How does a protein take hold of a helical surface crowded with arginines? Each arginine ends in a positively charged group that can pair with a carboxylate or donate hydrogen bonds, but it carries that group on a long, flexible stalk that can also lie against nonpolar side chains. A binder has to find a workable mix of charge and shape. The surface here belongs to the crossover junction endodeoxyribonuclease RuvC, an enzyme that cuts Holliday junctions in DNA, and the binder is a nanobody. All the structures and binding effects that follow are computed, and none is measured.

The target sequence is: MRILGIDPGLARVGYGLIDTGPPQSLVDCGMIQTAAGQPEGDRLVEIARDLRWIVRRWRPQLASVEKFFFYRSSTTISVVQARGVVMMTLARLRVPVVEFPPMQIKLALTGSGHADKQEVLEAVMRELALELPPRPDDAADALAVALTGWFQR

The starting nanobody is: QVQLQESGGGLVQPGGSLRLSCAASGSVSSIVFTGWYRQDPGKGRELVALISSGGKTAYAGSVKGRFTISRDNAKNTVYLEMSSLKPEDTAVYYCNAETDIIVVLFEEFWGQGTQVTVSS

Folding the sequences together gives this model.
Amino acid sequence: MRILGIDPGLARVGYGLIDTGPPQSLVDCGMIQTAAGQPEGDRLVEIARDLRWIVRRWRPQLASVEKFFFYRSSTTISVVQARGVVMMTLARLRVPVVEFPPMQIKLALTGSGHADKQEVLEAVMRELALELPPRPDDAADALAVALTGWFQR
Amino acid sequence: QVQLQESGGGLVQPGGSLRLSCAASGSVSSIVFTGWYRQDPGKGRELVALISSGGKTAYAGSVKGRFTISRDNAKNTVYLEMSSLKPEDTAVYYCNAETDIIVVLFEEFWGQGTQVTVSS
């Protein structure tokens, strides 16, 4: 089974694709990047289009998406907007979605709901037998979300 | 509205070559993805190759290195160059196009299909 993990954001949407195991393996990972100088609507359209390409290319059977947690920051609205576009695009593509809060992702990967970023990254590398860390960091986060979808099935 | 017309299918011996064509008409400037899919009887359609309006390409693992997808923008035509054909490549091949309409809508359009048969 192929799982697509997504870490939503307006400027950067992390994505990670795995084939389930055992052993689970890396298929692809990366990020969708939009420029801050573009109108916000155009950035959202770009996210939708790039996500469609990823889904059409790799044909995942499941999407695992980080569940929104309220942020006390100026970027909260833009993250919610980007997440809405991601969720709508996956629904239009008929990809089933599961969601996990950040603490559950950390717990599934490391055994601790309070793990730091480095601990999560090391767990991702171990679970996928990677010699080099995935780049960019958003891709590693998205792979953690994808692995959680596999482990919490 | 987009209409797709496929051509180039046929019977070929193993190791042979074919070129499939997918000519698009109608609202062709709205096309963002064009792809080739294939289908065995009683099974779902499988992606073979995909090309974006910006020129990105992707291939199924089973055809990588043997098939090439390309576009002629002047003719609004997408090609699938198939080489080193194998009996397992026998299928009906379909052209698919996706358009951007508005933020909430994108549409798919399919051709009628063209049969490719690889047998000795």

Residues are numbered sequentially along each chain, without an antibody numbering scheme. On the target, R49, R52, W53, R56 and R57 lie along one helical stretch and T89, R92 and L93 along another, with R59 and R94 in loops. The nanobody meets them with its three variable loops, CDR1, CDR2 and CDR3, and part of its framework. Each trial alters the incumbent, meaning the best design so far, which at first is the starting nanobody.

Trial 1 makes the change F33V in CDR1, and engagement with the target is predicted to fade. The binder's F33 lies against the target's R49, R52 and W53, whereas valine reaches only W53. The binder's E98 picks up contact with the target's R52, but that does not compensate. A flat aromatic ring can cover arginine side chains as well as a tryptophan, and valine is probably too short to do so. F33 stays.

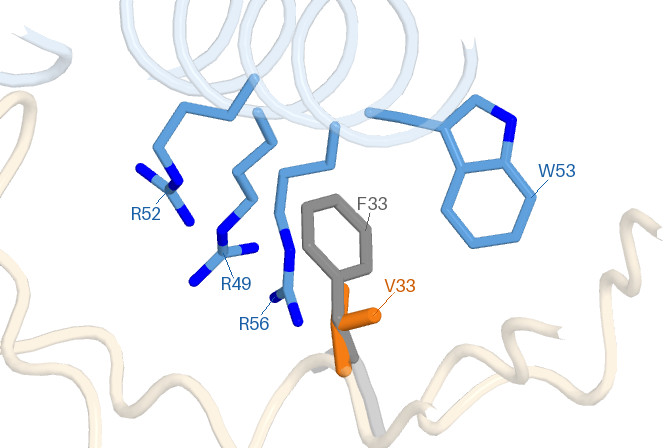
F33V is shown beside the target's R49, R52, W53 and R56, with the old side chain in gray, the new one in orange and target residues in blue. Dashes in these pictures mark polar contacts in a single prediction; only those that persist from model to model count as bonds in the text.

Trial 2 combines F33E with F106E in CDR3, and the variant is predicted to bind far less tightly than the incumbent. The binder's F106 rests against the target's R52, R92 and L93 and makes a backbone hydrogen bond to R92. With both rings replaced, the model cannot place the nanobody reliably. Glutamate complements arginine in charge, but these positions may need a broad nonpolar face more, although the loss cannot be divided between them. Neither change is kept.

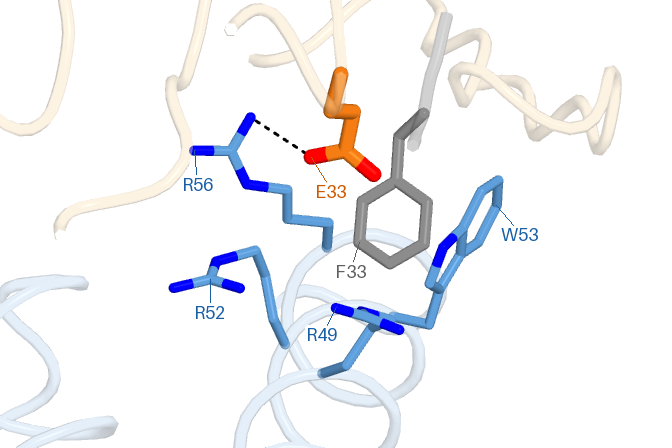
F33E is shown with the target's R49, R52, W53 and R56.

Trial 3 pairs F33W with L50Y in CDR2, and predicted binding drops sharply. In the incumbent, the binder's F33 and L50 both touch the target's W53, while the variant has no dependable docked arrangement. Enlarging two neighbors of the same tryptophan may overcrowd it, but this trial cannot say whether one change would do that alone. The incumbent stands.

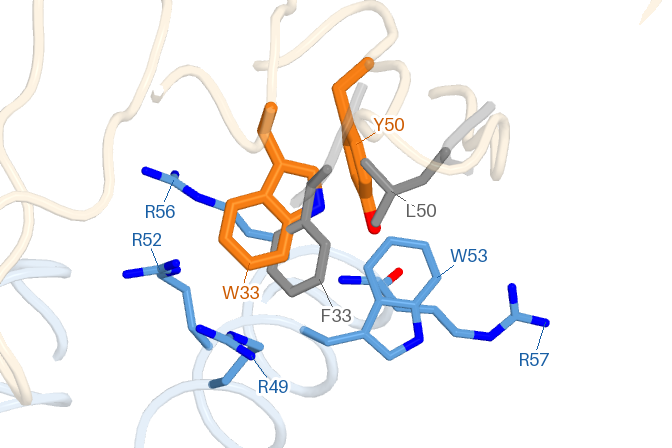
F33W and L50Y are shown with the target's R49, R52, W53, R56 and R57.

Trial 4 tests F106Y, with essentially no predicted effect on binding. Tyrosine keeps the ring's contacts with the target's R52, R92 and L93. It adds a hydrogen bond to the target's R56, while the backbone bond to R92 is no longer seen. The shared ring seems to be what matters, and the hydroxyl brings no net advantage, so F106 remains.

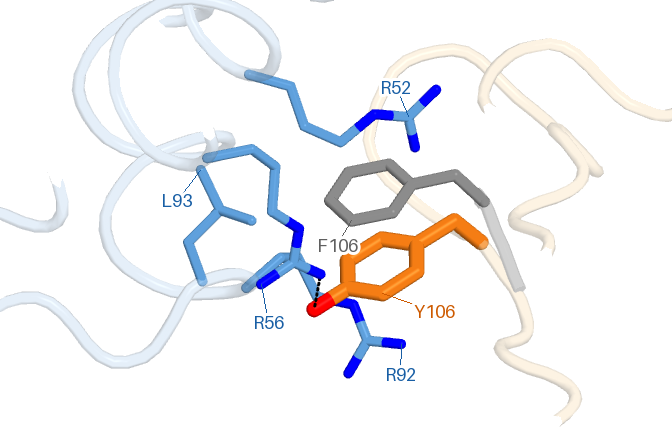
F106Y is shown with the target's R52, R56, R92 and L93.

Trial 5 introduces D100Y in CDR3, which is expected to hinder binding severely. The binder's D100 forms salt bridges with the target's R49 and R52, and with tyrosine in its place no trustworthy complex emerges. The change removes a negative charge and adds a bulky ring, and either could be responsible. D100 is retained.

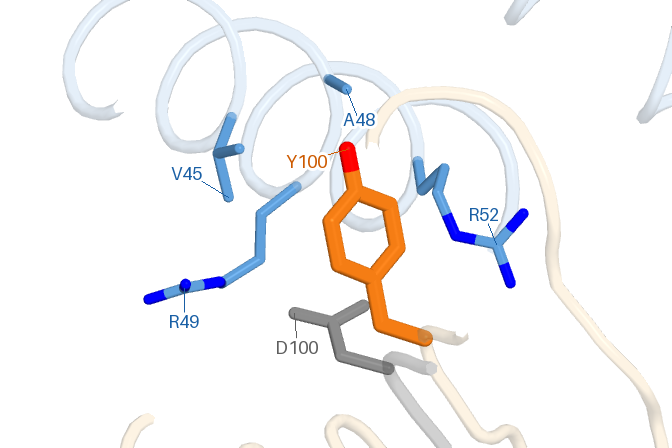
D100Y is shown with the target's V45, A48, R49 and R52.

Trial 6 makes the change T57I in CDR2, and modelled engagement remains about steady. Threonine only grazes the target's W53, and isoleucine does the same. Elsewhere, the binder's F33 meets the target's R56, and the binder's K56 and E108 form salt bridges with the target's D50 and R59, respectively. Extra contacts in a model evidently need not mean a better design. The binder keeps T57, which appears to be peripheral.

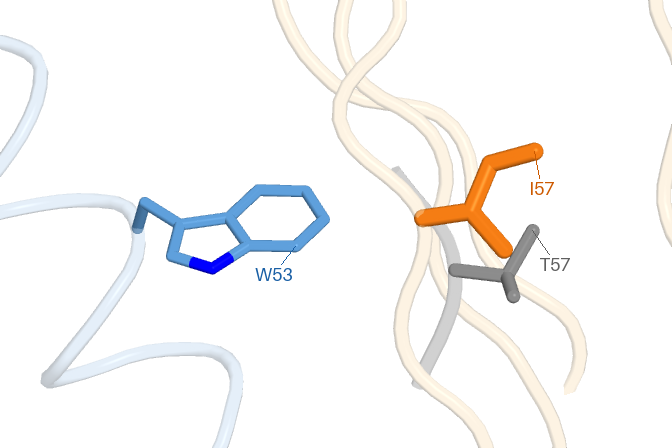
T57I is shown with the target's W53.

Trial 7 changes the next CDR2 residue, A58S, and this variant is predicted to bind more tightly than the incumbent. Alanine simply sits against the target's W53 and R57, whereas serine hydrogen-bonds to R57. Around it, the binder's framework residue Y37 gains a hydrogen bond to the backbone of the target's R56, the binder's L50 settles against R57, and its E108 pairs with the target's R59. A hydroxyl plausibly suits this spot because it gives the arginine a polar partner while adding little bulk. A58S is carried forward in the new incumbent.

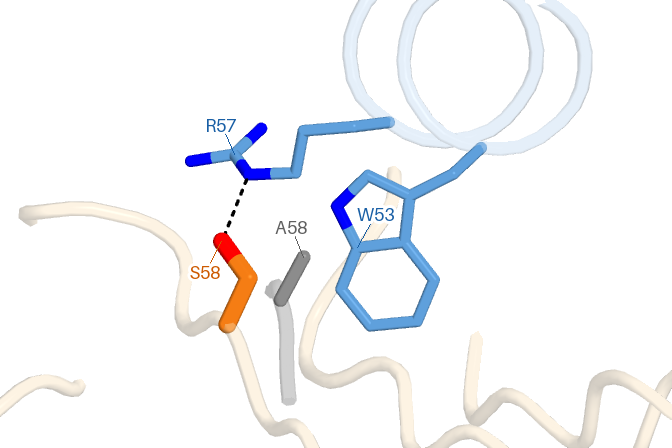
A58S is shown with the target's W53 and R57.

Trial 8 combines V32S in CDR1 with Y59M in CDR2, and computed binding goes down. Serine turns a glancing contact with the target's R52 into a hydrogen bond, and methionine preserves the backbone hydrogen bond that the binder's Y59 makes to the target's R57. The losses appear at the binder's Y37, which lets go of both the target's R56 backbone and its R59. The contacts at the changed positions do not explain the decline, and neither change can be singled out. Both are dropped.

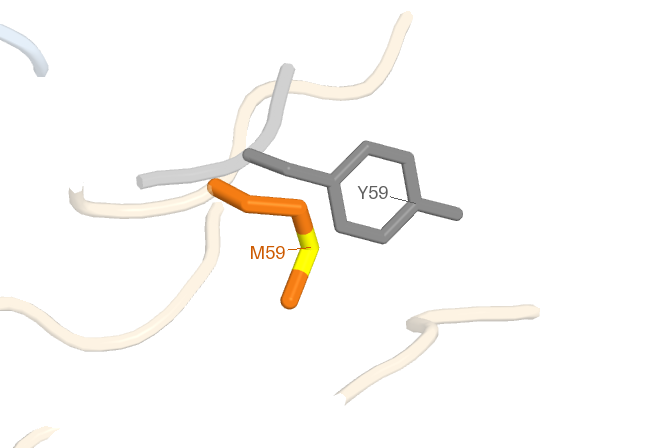
Y59M is shown, with no target residue close enough to be drawn.

Trial 9 brings E98D and V104S into CDR3, and the predicted effect is favorable. Aspartate, though shorter than glutamate, keeps the salt bridges to the target's R52 and R56 and still lies against R56. The binder's V104 touches the target's M88 and makes a backbone hydrogen bond to R92, whereas serine only brushes R92. The binder's V103 now makes a backbone bond to R92 and leaves the target's V45. In the other loops, the binder's V32 gains contact with the target's R52, and S58 with W53. CDR3 may be seating itself more comfortably, but the credit belongs to the pair. Both changes join A58S in the incumbent.

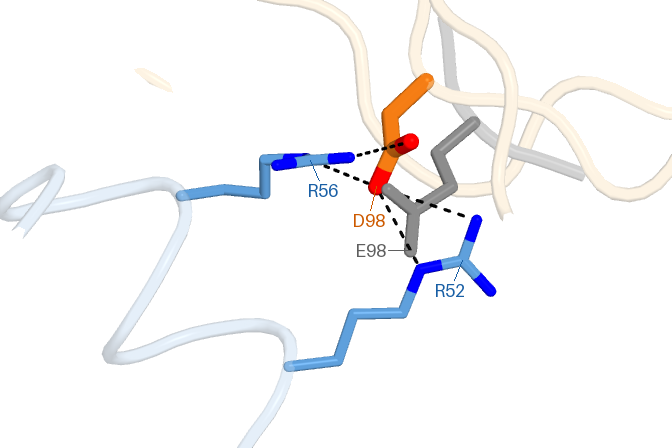
E98D is shown with the target's R52 and R56.

Trial 10 makes the CDR3 changes S104P and E108M, which together are predicted to hinder binding greatly. Proline gains a backbone hydrogen bond to the target's R92. Methionine still lies against the target's R56 but cannot form the salt bridges that E108 makes with R56 and R59. The binder's Y37 also loses R59, and its V32 loses R52, although F106 gains the target's T89 and S58 rests more on R57. The missing charge is a reasonable suspect, but proline's constraint on the loop could contribute. The incumbent is unchanged.

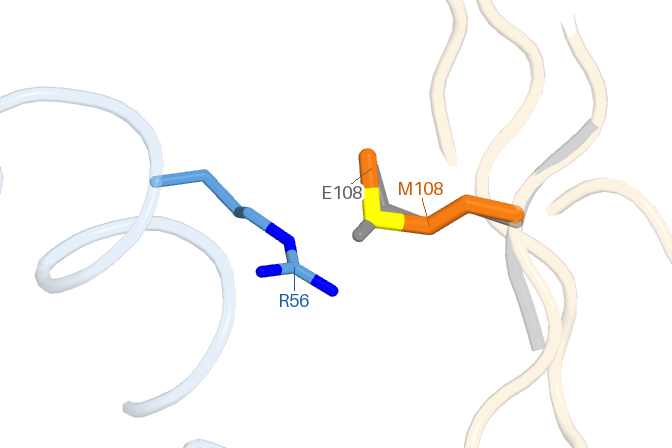
E108M is shown with the target's R56, with the old binder laid onto the new pose.

Trial 11 changes D98L and T99V in CDR3, and engagement likely fades a great deal, according to the model. Leucine still touches the target's R56 but forms no salt bridge with it or with R52. The backbone hydrogen bond from the binder's T99 to R52 disappears with valine, and the binder's D100 turns from R52 to the target's R92. A new hydrogen bond from the binder's N96 to R56 does not rescue the design. The pair strips R52 of polar partners, which probably accounts for much of the loss, and neither change is kept.

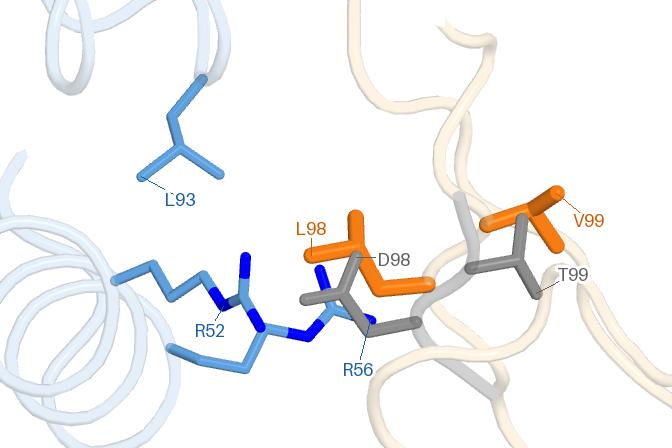
D98L and T99V are shown with the target's R52, R56 and L93.

Trial 12 pairs I51P in CDR2 with D98F, and the variant is expected to bind much less tightly than the incumbent. The binder's I51 has only a faint contact with the target's W53, while D98 pairs with R52 and R56. The variant cannot be docked with confidence. Phenylalanine removes the charge, and proline may distort the strand leading into CDR2, so the causes are entangled. Both changes are discarded.

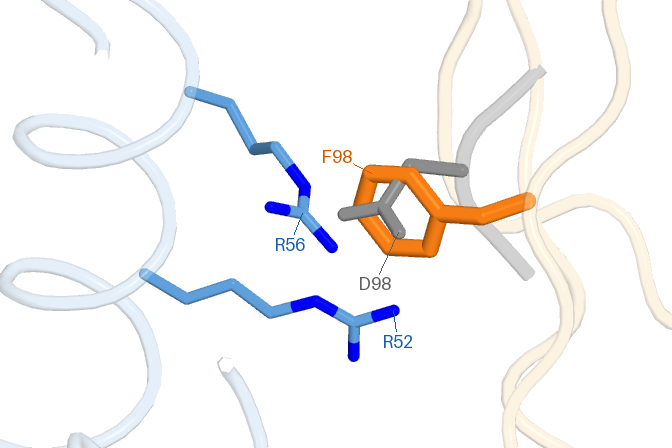
D98F is shown with the target's R52 and R56, with the variant laid onto the earlier design's pose.

Trial 13 combines T99P with F106Y, and predicted binding falls. Proline retains the backbone hydrogen bond to the target's R52. Tyrosine keeps the contacts of F106 and adds hydrogen bonds involving the target's R92 and R94. However, the binder's V32 comes away from R52, and its E108 no longer lies against R56. Since F106Y alone is neutral in trial 4, suspicion falls on proline stiffening CDR3, though that comparison uses an earlier incumbent. T99 and F106 stay.

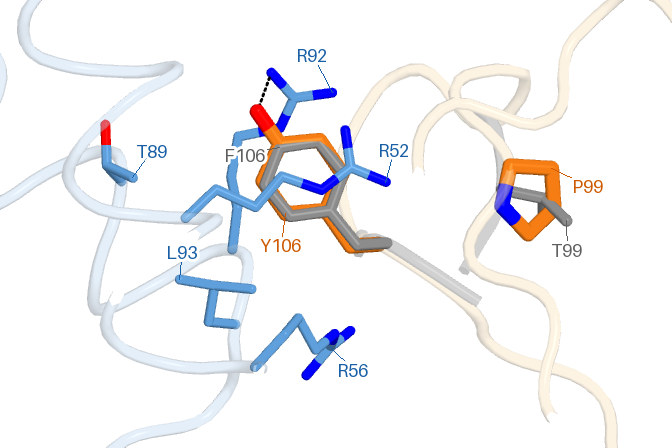
F106Y and T99P are shown with the target's R52, R56, T89, R92 and L93.

Trial 14 tests D98S, and the computed effect is strongly unfavorable. Aspartate links the target's R52 and R56 through salt bridges, and the serine variant finds no reliable position on the target. Serine is small and polar, so crowding is an unlikely cause. Glutamate and aspartate both serve here, while every variant with a neutral residue fares badly, which points to a need for negative charge. D98 remains.

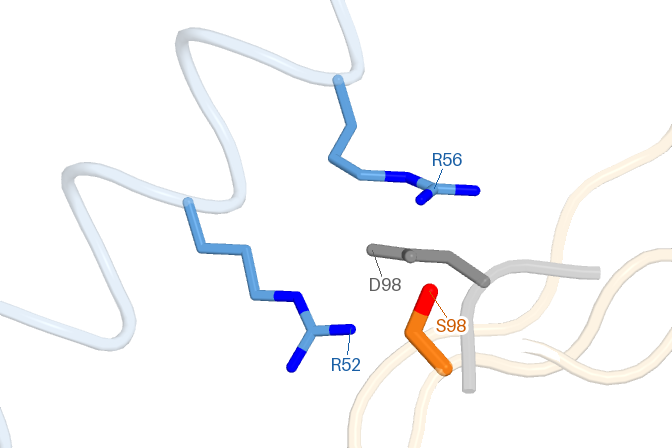
D98S is shown with the target's R52 and R56.

Trial 15 tries F33W on its own, and it is predicted to hinder binding markedly. Tryptophan touches the target's R52, W53 and R56, just as F33 does in the incumbent, but the binder's V32 loses R52 and its L50 loses R56. The larger ring may push its neighbors off the helix. Read alongside F33V, this suggests that the position needs a close match in size, and that F33W could account for trial 3 without L50Y. F33 is kept.

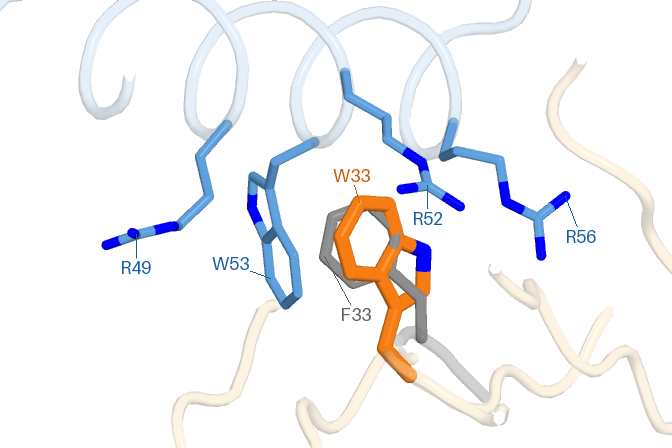
F33W is shown with the target's R49, R52, W53 and R56.

Trial 16 combines S58T with E108R, and modelled engagement weakens. Threonine keeps serine's contact with the target's W53 and its hydrogen bond to R57, and also rests against R57. Arginine gives up the salt bridges to the target's R56 and R59 and puts a positive charge next to R56. The binder's V32 and D100 gain the target's R49, but V32 loses R52, F33 loses R56, and Y37 loses its hydrogen bond to R59. Charge reversal is the likelier cause, though it is not tested alone. Neither change is adopted.

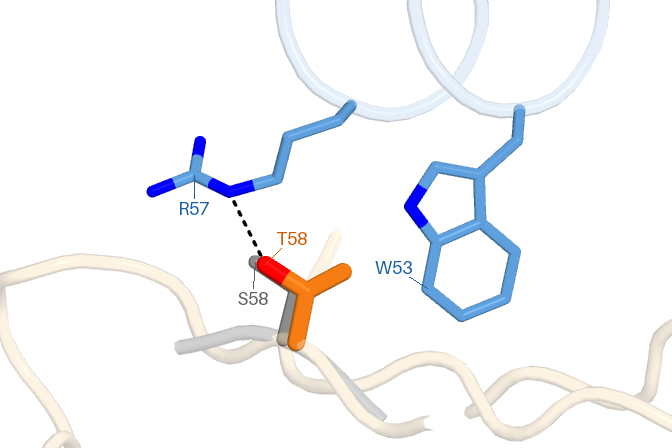
S58T is shown with the target's W53 and R57.

The best design overall is the incumbent from trial 9, carrying A58S, E98D and V104S. It is predicted to bind far better than the starting nanobody, and its interface is modelled with confidence.

Its sequence is: QVQLQESGGGLVQPGGSLRLSCAASGSVSSIVFTGWYRQDPGKGRELVALISSGGKTSYAGSVKGRFTISRDNAKNTVYLEMSSLKPEDTAVYYCNADTDIIVSLFEEFWGQGTQVTVSS

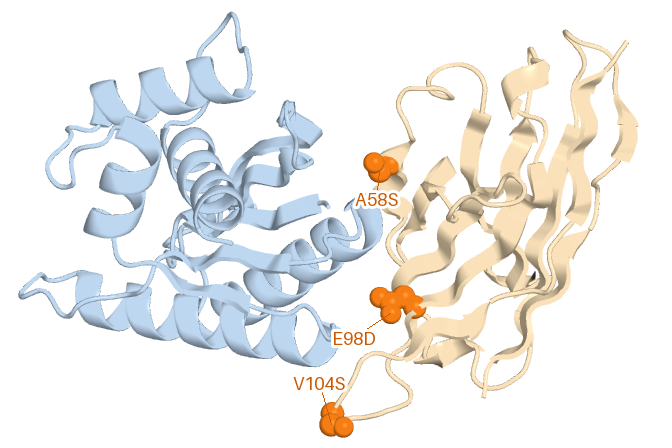
The whole final complex is shown with the target in pale blue, the binder in pale orange and the side chains that differ from the start as orange spheres.

For this target, the predictions favor a binder that meets the arginines with both carboxylates and well-fitted rings. The clearest need is an acid at binder position 98, facing the target's R52 and R56. Aspartate at 100 also serves R52, and glutamate at 108 serves R56 and R59, although the evidence for 108 comes only from paired changes. Position 33 favors phenylalanine against the target's R52, W53 and R56, while 106 accepts phenylalanine or, on its own, tyrosine against R52, R92 and L93. A small hydroxyl at 58 suits the target's R57, and serine at 104 is favored in company with D98. The binder's L50 and Y37 support these contacts in the best model.

The predictions argue against neutralizing or reversing the binder's acids, shrinking or enlarging F33, and trading both rings for charges. Proline at 51, 99 or 104 appears only in variants that fare worse, though never alone. A new hydrogen bond or salt bridge is not enough reason to keep a change, especially when it comes at the expense of established contacts along the target's helix from R52 to R57 and at nearby R59.